The target is a DUF2624 domain-containing protein from Eubacteriales.

Target sequence: MDYNKLFEQEAFKAIDRKVLDDFKVLISNLNGKSTNEMMLQIMNFYRNMPKGTSLSKEESDALIKTISLNMPKEEREKFLNMLSLISNLI

Starting minibinder sequence: NKKKKRREKIIRKVLKVLKKFAKEIDKEKKKFEKVIKKKEEDDDDDDDDDDEVKKAGEKLARLIFRMILILLIVFLNL

In silico complex, binder last:
Amino acid sequence: MDYNKLFEQEAFKAIDRKVLDDFKVLISNLNGKSTNEMMLQIMNFYRNMPKGTSLSKEESDALIKTISLNMPKEEREKFLNMLSLISNLI
Amino acid sequence: NKKKKRREKIIRKVLKVLKKFAKEIDKEKKKFEKVIKKKEEDDDDDDDDDDEVKKAGEKLARLIFRMILILLIVFLNL
Repeated sequence: MDYNKLFEQEAFKAIDRKVLDDFKVLISNLNGKSTNEMMLQIMNFYRNMPKGTSLSKEESDALIKTISLNMPKEEREKFLNMLSLISNLI
Repeated sequence: NKKKKRREKIIRKVLKVLKKFAKEIDKEKKKFEKVIKKKEEDDDDDDDDDDEVKKAGEKLARLIFRMILILLIVFLNL
């Protein structure tokens, strides 16, 4: 998957620019990290994310569709299944 | 106060899912490390046999990326 091409797609424009830039930094920092270090970095990203940057349902649906269409069918199914489980938590 | 309590409950459930992601990632990392360790033990061979290492690394990277994208979506909806 080409991460740069994915993040330039229309659906990602709904995300606050600082949030998306911080997310790109997070991804670059995870390369070569231990699992514990990755989870710490992910939790720090969540802790530092500005409150009130939530997307509308329409914006979230467009993002999910865009991401899923950029995955092979088998990975798309895993992505959507996990996302469905988490949606029941939100 | 009901919204605050509900939000805290949701955050705890998300952290539980994050712990499952960490276990799955750790499992795939151990598989990748086994592939690397076997190749290093046989490393009197040339580098042309490293396709298995490259495939294992790509599988791990796809798993991590998928989990990170899920987390991004979850956080943007909180």

All structures and binding effects described here are computed predictions, not laboratory measurements.

The first variant makes two mutations in the binder's second helix, Phe65Leu and Ile70Arg. Phe65 lies against the target's Met1, Tyr3, Leu6, Phe7 and Ile27, and Ile70 against its Phe79, Met82, Leu83 and Ile86. Predicted affinity falls sharply, and the starting design remains the current lead. The variant cannot be placed reliably on the target. Burying arginine's charge among nonpolar side chains is a plausible cause, though the pair alone cannot establish that.

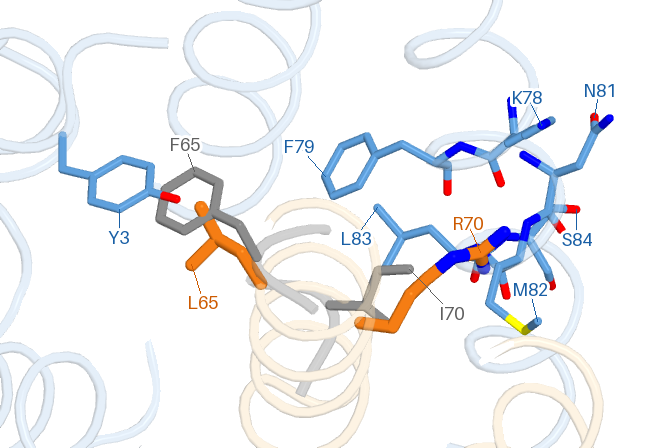
Phe65Leu and Ile70Arg, overlaid on the earlier design's pose near target Tyr3, Phe79, Met82 and Leu83, with old side chains gray, new ones orange and target residues blue. Only one of the repeated predictions is pictured each time, with dashes for its possible hydrogen bonds; the text follows the consensus of the predictions, so the two can differ.

Phe65Leu is next tried alone, taking the aromatic ring away from the target's N-terminal residues and Ile27. It is predicted to be harmless but brings no gain, and is not kept. Leucine reaches only target Met1 and Tyr3. The ring's wider contacts seem dispensable, which points to Ile70Arg as the main problem in the pair.

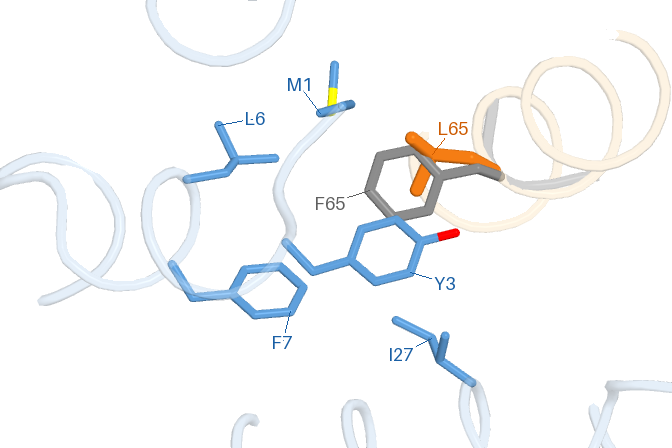
Phe65Leu beside target Met1, Tyr3, Leu6, Phe7 and Ile27.

In the binder's first helix, Lys29Arg replaces a lysine that hydrogen-bonds to the backbone of target Lys33. Predicted affinity rises, and this variant becomes the current lead. The arginine rests against target Gly32. Elsewhere, binder Met67 and Phe75 gain contact with target Ile42, and binder Leu78 with target Ile90, so the benefit may come partly from a resettling of the interface.

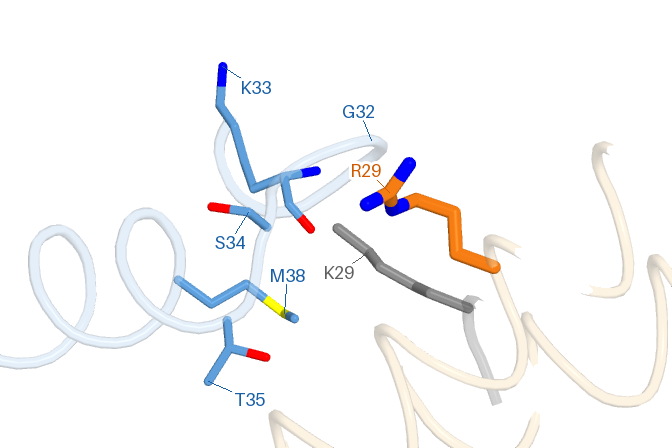
Lys29Arg near target Gly32, Lys33, Ser34 and Thr35.

Val74Ala trims a second-helix side chain that touches target Ile86. The mutation is predicted to be harmful, so valine stays. Alanine only grazes target Ile86 and Ile90, and binder Met67 loses target Ile42. With the rest of the binder unchanged, the smaller side chain probably leaves looser packing.

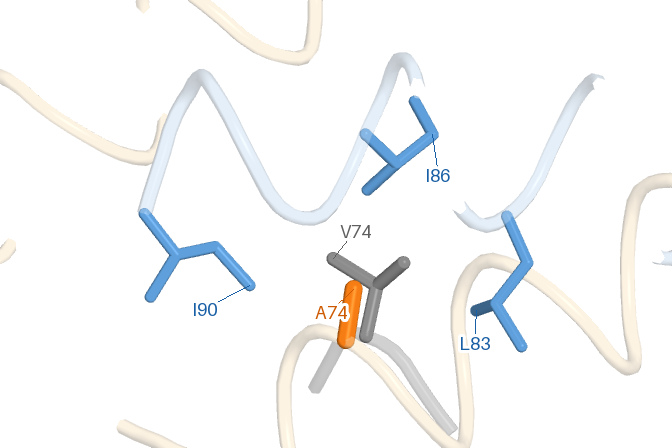
Val74Ala facing target Leu83, Ile86 and Ile90.

Binder Arg66 forms a salt bridge with target Glu75 and lies along target Phe79 and the like-charged Lys78. With Arg66Ser, predicted affinity falls, and the current lead stands. Serine makes only glancing contact with target Met71 and Phe79. Losing the salt bridge and the long side chain's packing apparently outweighs any relief from charge repulsion.

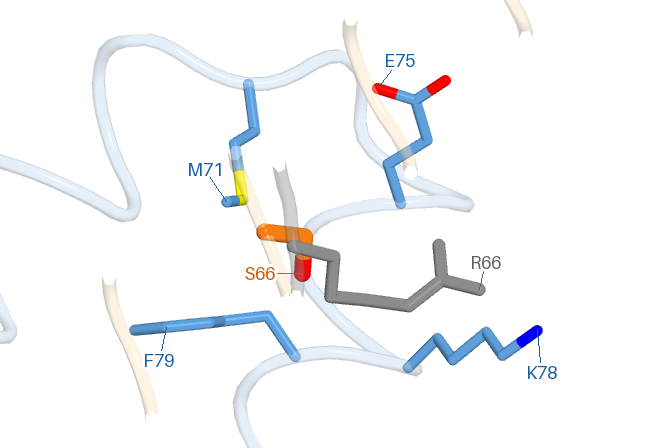
Arg66Ser with target Met71, Glu75, Lys78 and Phe79.

Another variant combines Ile68Ala with Val74Ala. Binder Ile68 touches the target's Phe23, Ile27 and Leu30, while Val74 meets its Ile86. Predicted affinity is about unchanged, and neither mutation is carried forward. Ala68 keeps target Phe23 and Ala74 keeps target Ile86, while the first helix trades contacts, gaining a hydrogen bond from Arg29 to target Thr35. The cost of Val74Ala thus seems to depend on its surroundings, though the contacts do not clearly explain how.

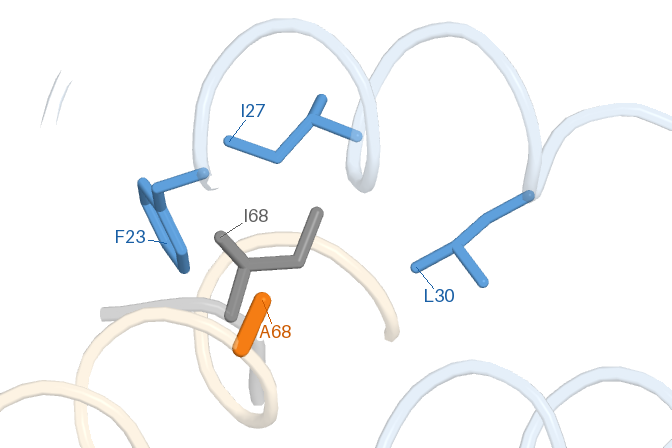
Ile68Ala opposite target Phe23, Ile27 and Leu30.

Near the binder's C-terminus, Asn77Lys replaces an asparagine that hydrogen-bonds to target Ser60. This is predicted to be helpful, and it joins Lys29Arg in the current lead. The lysine merely brushes target Ser87 and Ile90 and gives up the hydrogen bond, so direct contacts do not account for the gain.

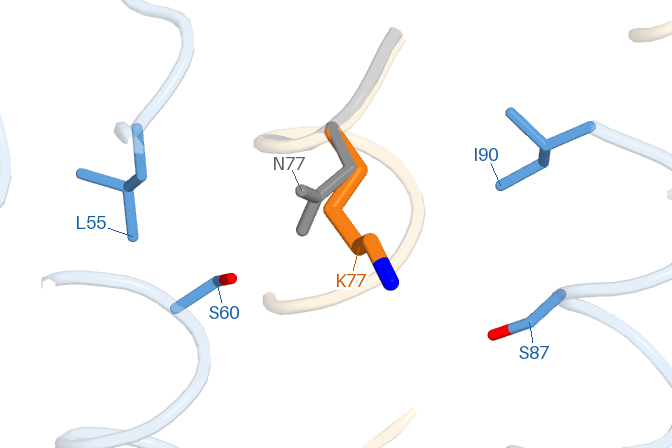
Asn77Lys among target Leu55, Ser60, Ser87 and Ile90.

Ile25Lys changes a first-helix residue that leans on target Met38. Predicted affinity falls, and isoleucine is retained. Lysine still reaches that methionine, but neighboring binder Asp26 loses its contact with target Ser34 and a hydrogen bond to target Thr35. A flexible, charged side chain may seat this part of the helix less well than a branched, nonpolar one.

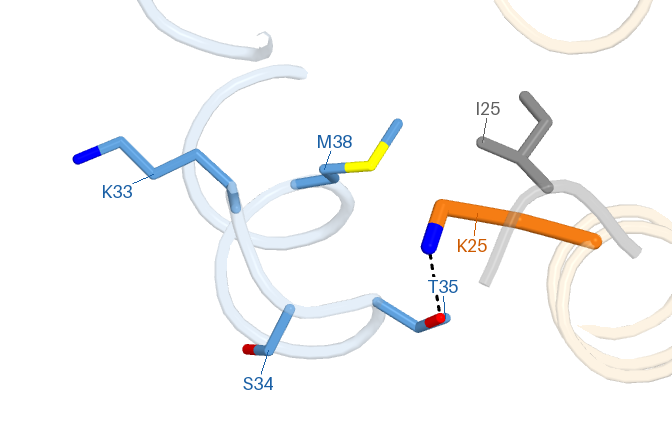
Ile25Lys near target Lys33, Ser34, Thr35 and Met38.

Lys19Phe and Ile68Thr alter both helices at once. Binder Lys19 lies against target Thr35 and Met39, and binder Ile68 against target Phe23, Ile27 and Leu30. Predicted affinity rises greatly, and both mutations enter the current lead. Phe19 keeps the lysine's partners, Thr68 keeps target Phe23 and Ile27, and binder Leu18, Leu69 and Leu71 gain target Met39, Phe23 and Leu26, respectively. An aromatic ring suits a methionine neighbor, and the smaller threonine may let the second helix settle closer, but neither mutation can be credited separately.

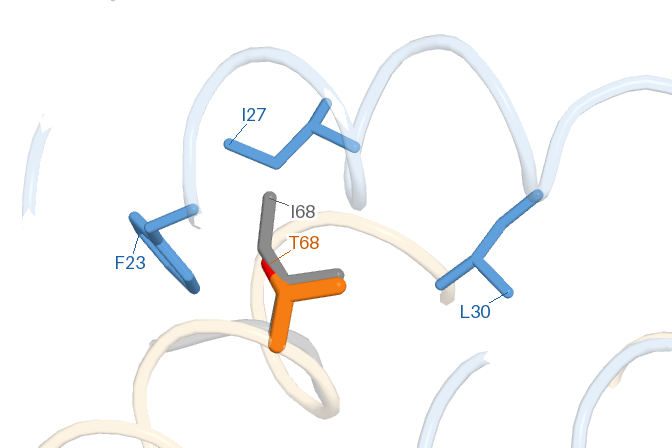
Ile68Thr beside target Phe23, Ile27 and Leu30.

Ala22Val and Asp26Ile sit a turn apart on the first helix. Ala22 touches target Met38, while Asp26 meets target Ser34 and hydrogen-bonds to both the backbone and side chain of target Thr35. The pair is predicted to be very harmful and is dropped. Val22 contacts target Thr35, Met38 and Met39, and Ile26 only Met38. Isoleucine cannot replace the aspartate's hydrogen bonds, and valine may crowd a close approach; either could contribute.

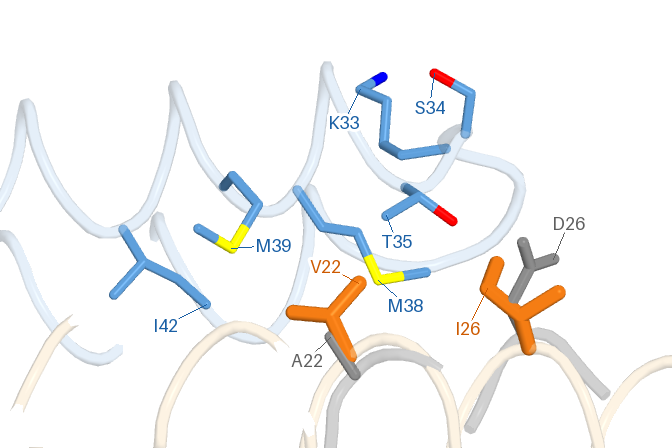
Ala22Val and Asp26Ile with target Ser34, Thr35, Met38 and Met39.

Leu69Val shortens a second-helix residue nestled among target Leu6, Phe23 and Ile67. Predicted affinity holds about level, and the current lead is unchanged. Valine keeps target Ile67 and exchanges the other partners for target Phe79, so one set of nonpolar contacts appears to stand in for another.

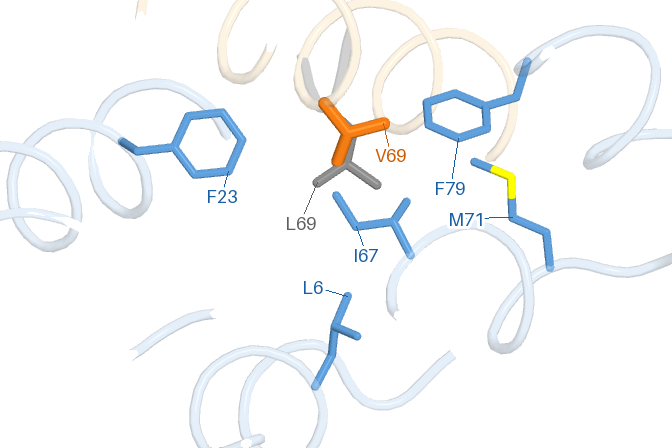
Leu69Val among target Leu6, Phe23, Ile67 and Phe79.

Leu18Phe enlarges a first-helix side chain that rests on target Met39. The result is a steep fall in predicted affinity, and leucine stays. The ring touches target Met39 and Ile42, while binder Met67 loses its own contact with that isoleucine. Phenylalanine may be intruding on space that the second helix already uses.

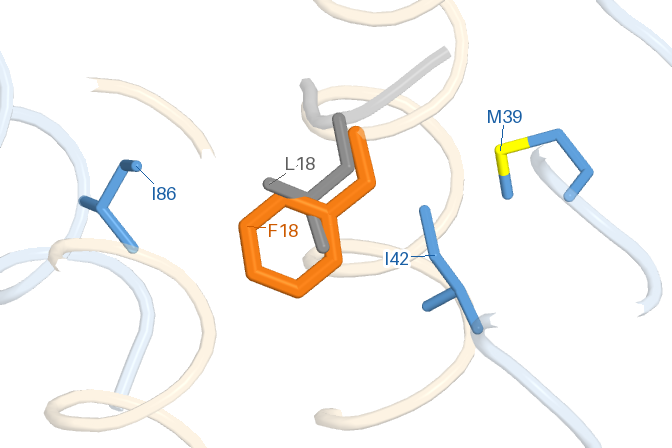
Leu18Phe near target Met39, Ile42 and Ile86.

Arg66Lys comes paired with Leu76Asn. Binder Arg66 supplies the salt bridge to target Glu75, while binder Leu76 tucks against target Ile15 and Leu55 and shares a backbone hydrogen bond with the latter. Together they are predicted to be strongly harmful, and neither is adopted. No dependable bound arrangement emerges. A polar amide probably suits the leucine's nonpolar site poorly, and lysine may not reproduce arginine's reach, but the effects cannot be separated.

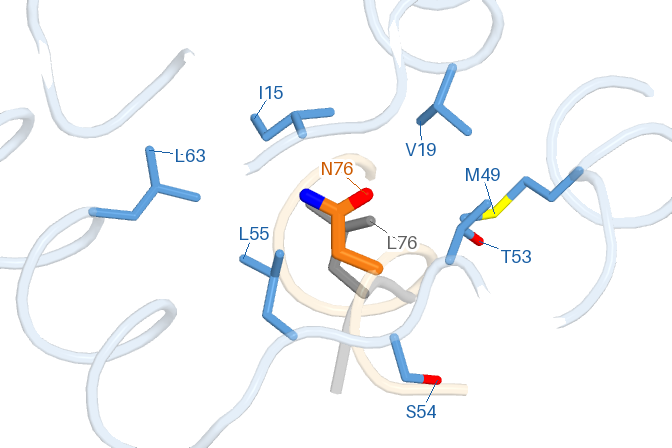
Leu76Asn, overlaid on the earlier design's pose near target Ile15, Val19, Met49 and Leu55.

Leu15Phe places a ring where the first helix meets target Met39 and Met43. It is predicted to be harmless, without improving on the current lead, and is left out. Phenylalanine keeps both partners and adds target Ile42 and Tyr46. There seems to be room for it, but broader contact does not by itself raise predicted affinity.

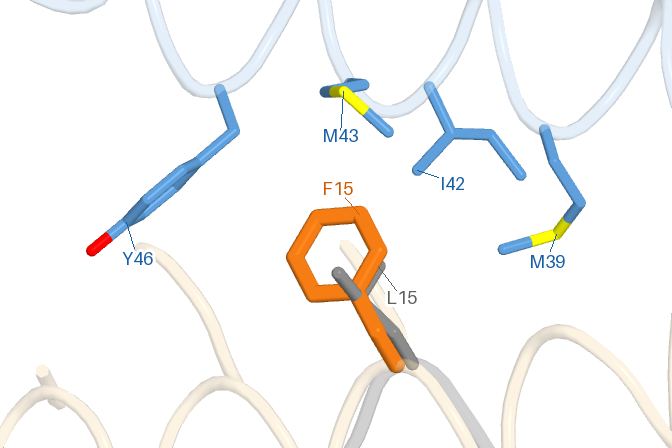
Leu15Phe facing target Met39, Ile42, Met43 and Tyr46.

Asp26Tyr and Phe75Trp bring in larger aromatic side chains. Binder Asp26 hydrogen-bonds to target Thr35, and binder Phe75 sits among target Ile42, Phe45, Tyr46 and Met49. Predicted affinity falls far below that of the current lead, which stays in place. Tyr26 touches only target Ser34, Trp75 trades target Ile42 for Val19, and binder Met67, Leu69 and Leu71 lose some of their partners. The missing hydrogen bonds, the bulkier ring or both may be responsible.

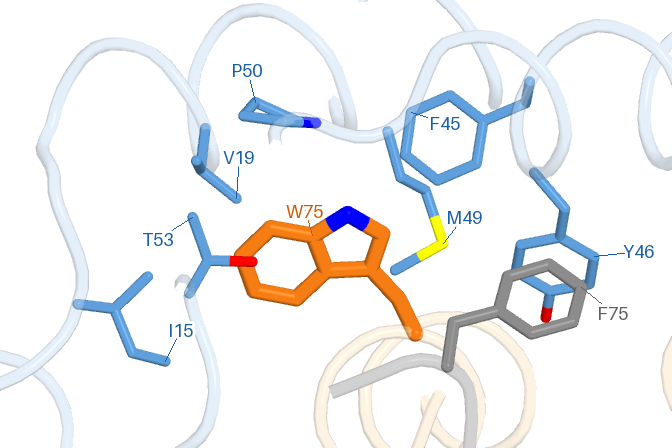
Phe75Trp with target Val19, Phe45, Tyr46 and Met49.

Ile70Met and Leu78Glu change a second-helix residue touching target Phe79 and Met82 and the binder's terminal residue, which touches target Ile90. This combination is predicted to be highly harmful and is set aside. Met70 extends to target Leu83 and Ile86 and Glu78 stays beside target Ile90, but the binder shifts, parting its Leu15 from target Met39 and its Phe19 from target Thr35. Either the longer methionine or a charge beside a nonpolar residue could drive that movement.

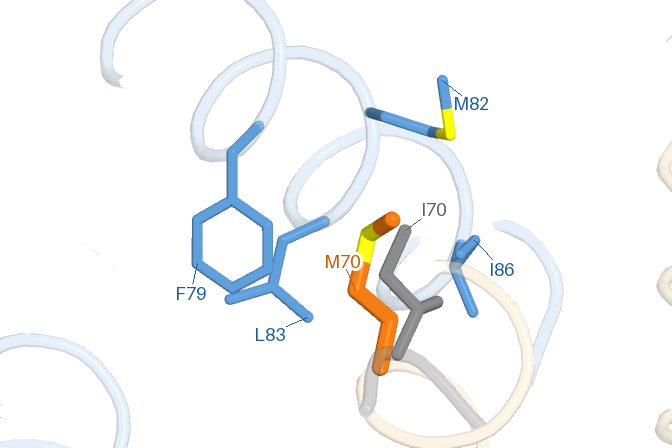
Ile70Met beside target Phe79, Met82, Leu83 and Ile86.

The best design overall carries Lys19Phe, Lys29Arg, Ile68Thr and Asn77Lys. Its predicted affinity is far above that of the starting design, and its interface is modelled with confidence.

Final sequence: NKKKKRREKIIRKVLKVLFKFAKEIDKERKKFEKVIKKKEEDDDDDDDDDDEVKKAGEKLARLIFRMTLILLIVFLKL

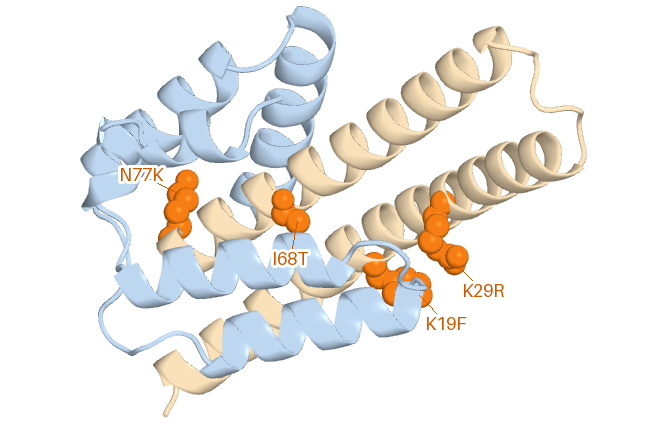
The whole final complex, with the target pale blue, the binder pale orange and the side chains of Lys19Phe, Lys29Arg, Ile68Thr and Asn77Lys as orange spheres.

The predictions favor a broad nonpolar interface with closely matched side-chain sizes. On the binder's second helix, Ile70, Ile73 and Val74 cover the target surface from Phe79 to Ile86, Phe75 meets target Phe45 and Tyr46, and Leu76 meets target Ile15 and Leu55. On the first helix, Leu18, a small Ala22 and Ile25 cover target Met38 and Met39. Binder Phe19 and Thr68 are favored as a pair, and Arg29 and Lys77 each individually. The polar links that appear worth keeping run from binder Asp26 to target Thr35 and from binder Arg66 to target Glu75. Binder positions 15, 65 and 69 each tolerate another nonpolar side chain.

The predictions disfavor a positive charge at binder position 25 and probably 70, a ring at 18, serine at 66, and alanine at 74 on its own. Replacing Asp26, enlarging residues 22 or 75, lengthening 70, and making 76 or 78 polar also look risky, though that evidence comes only from paired mutations.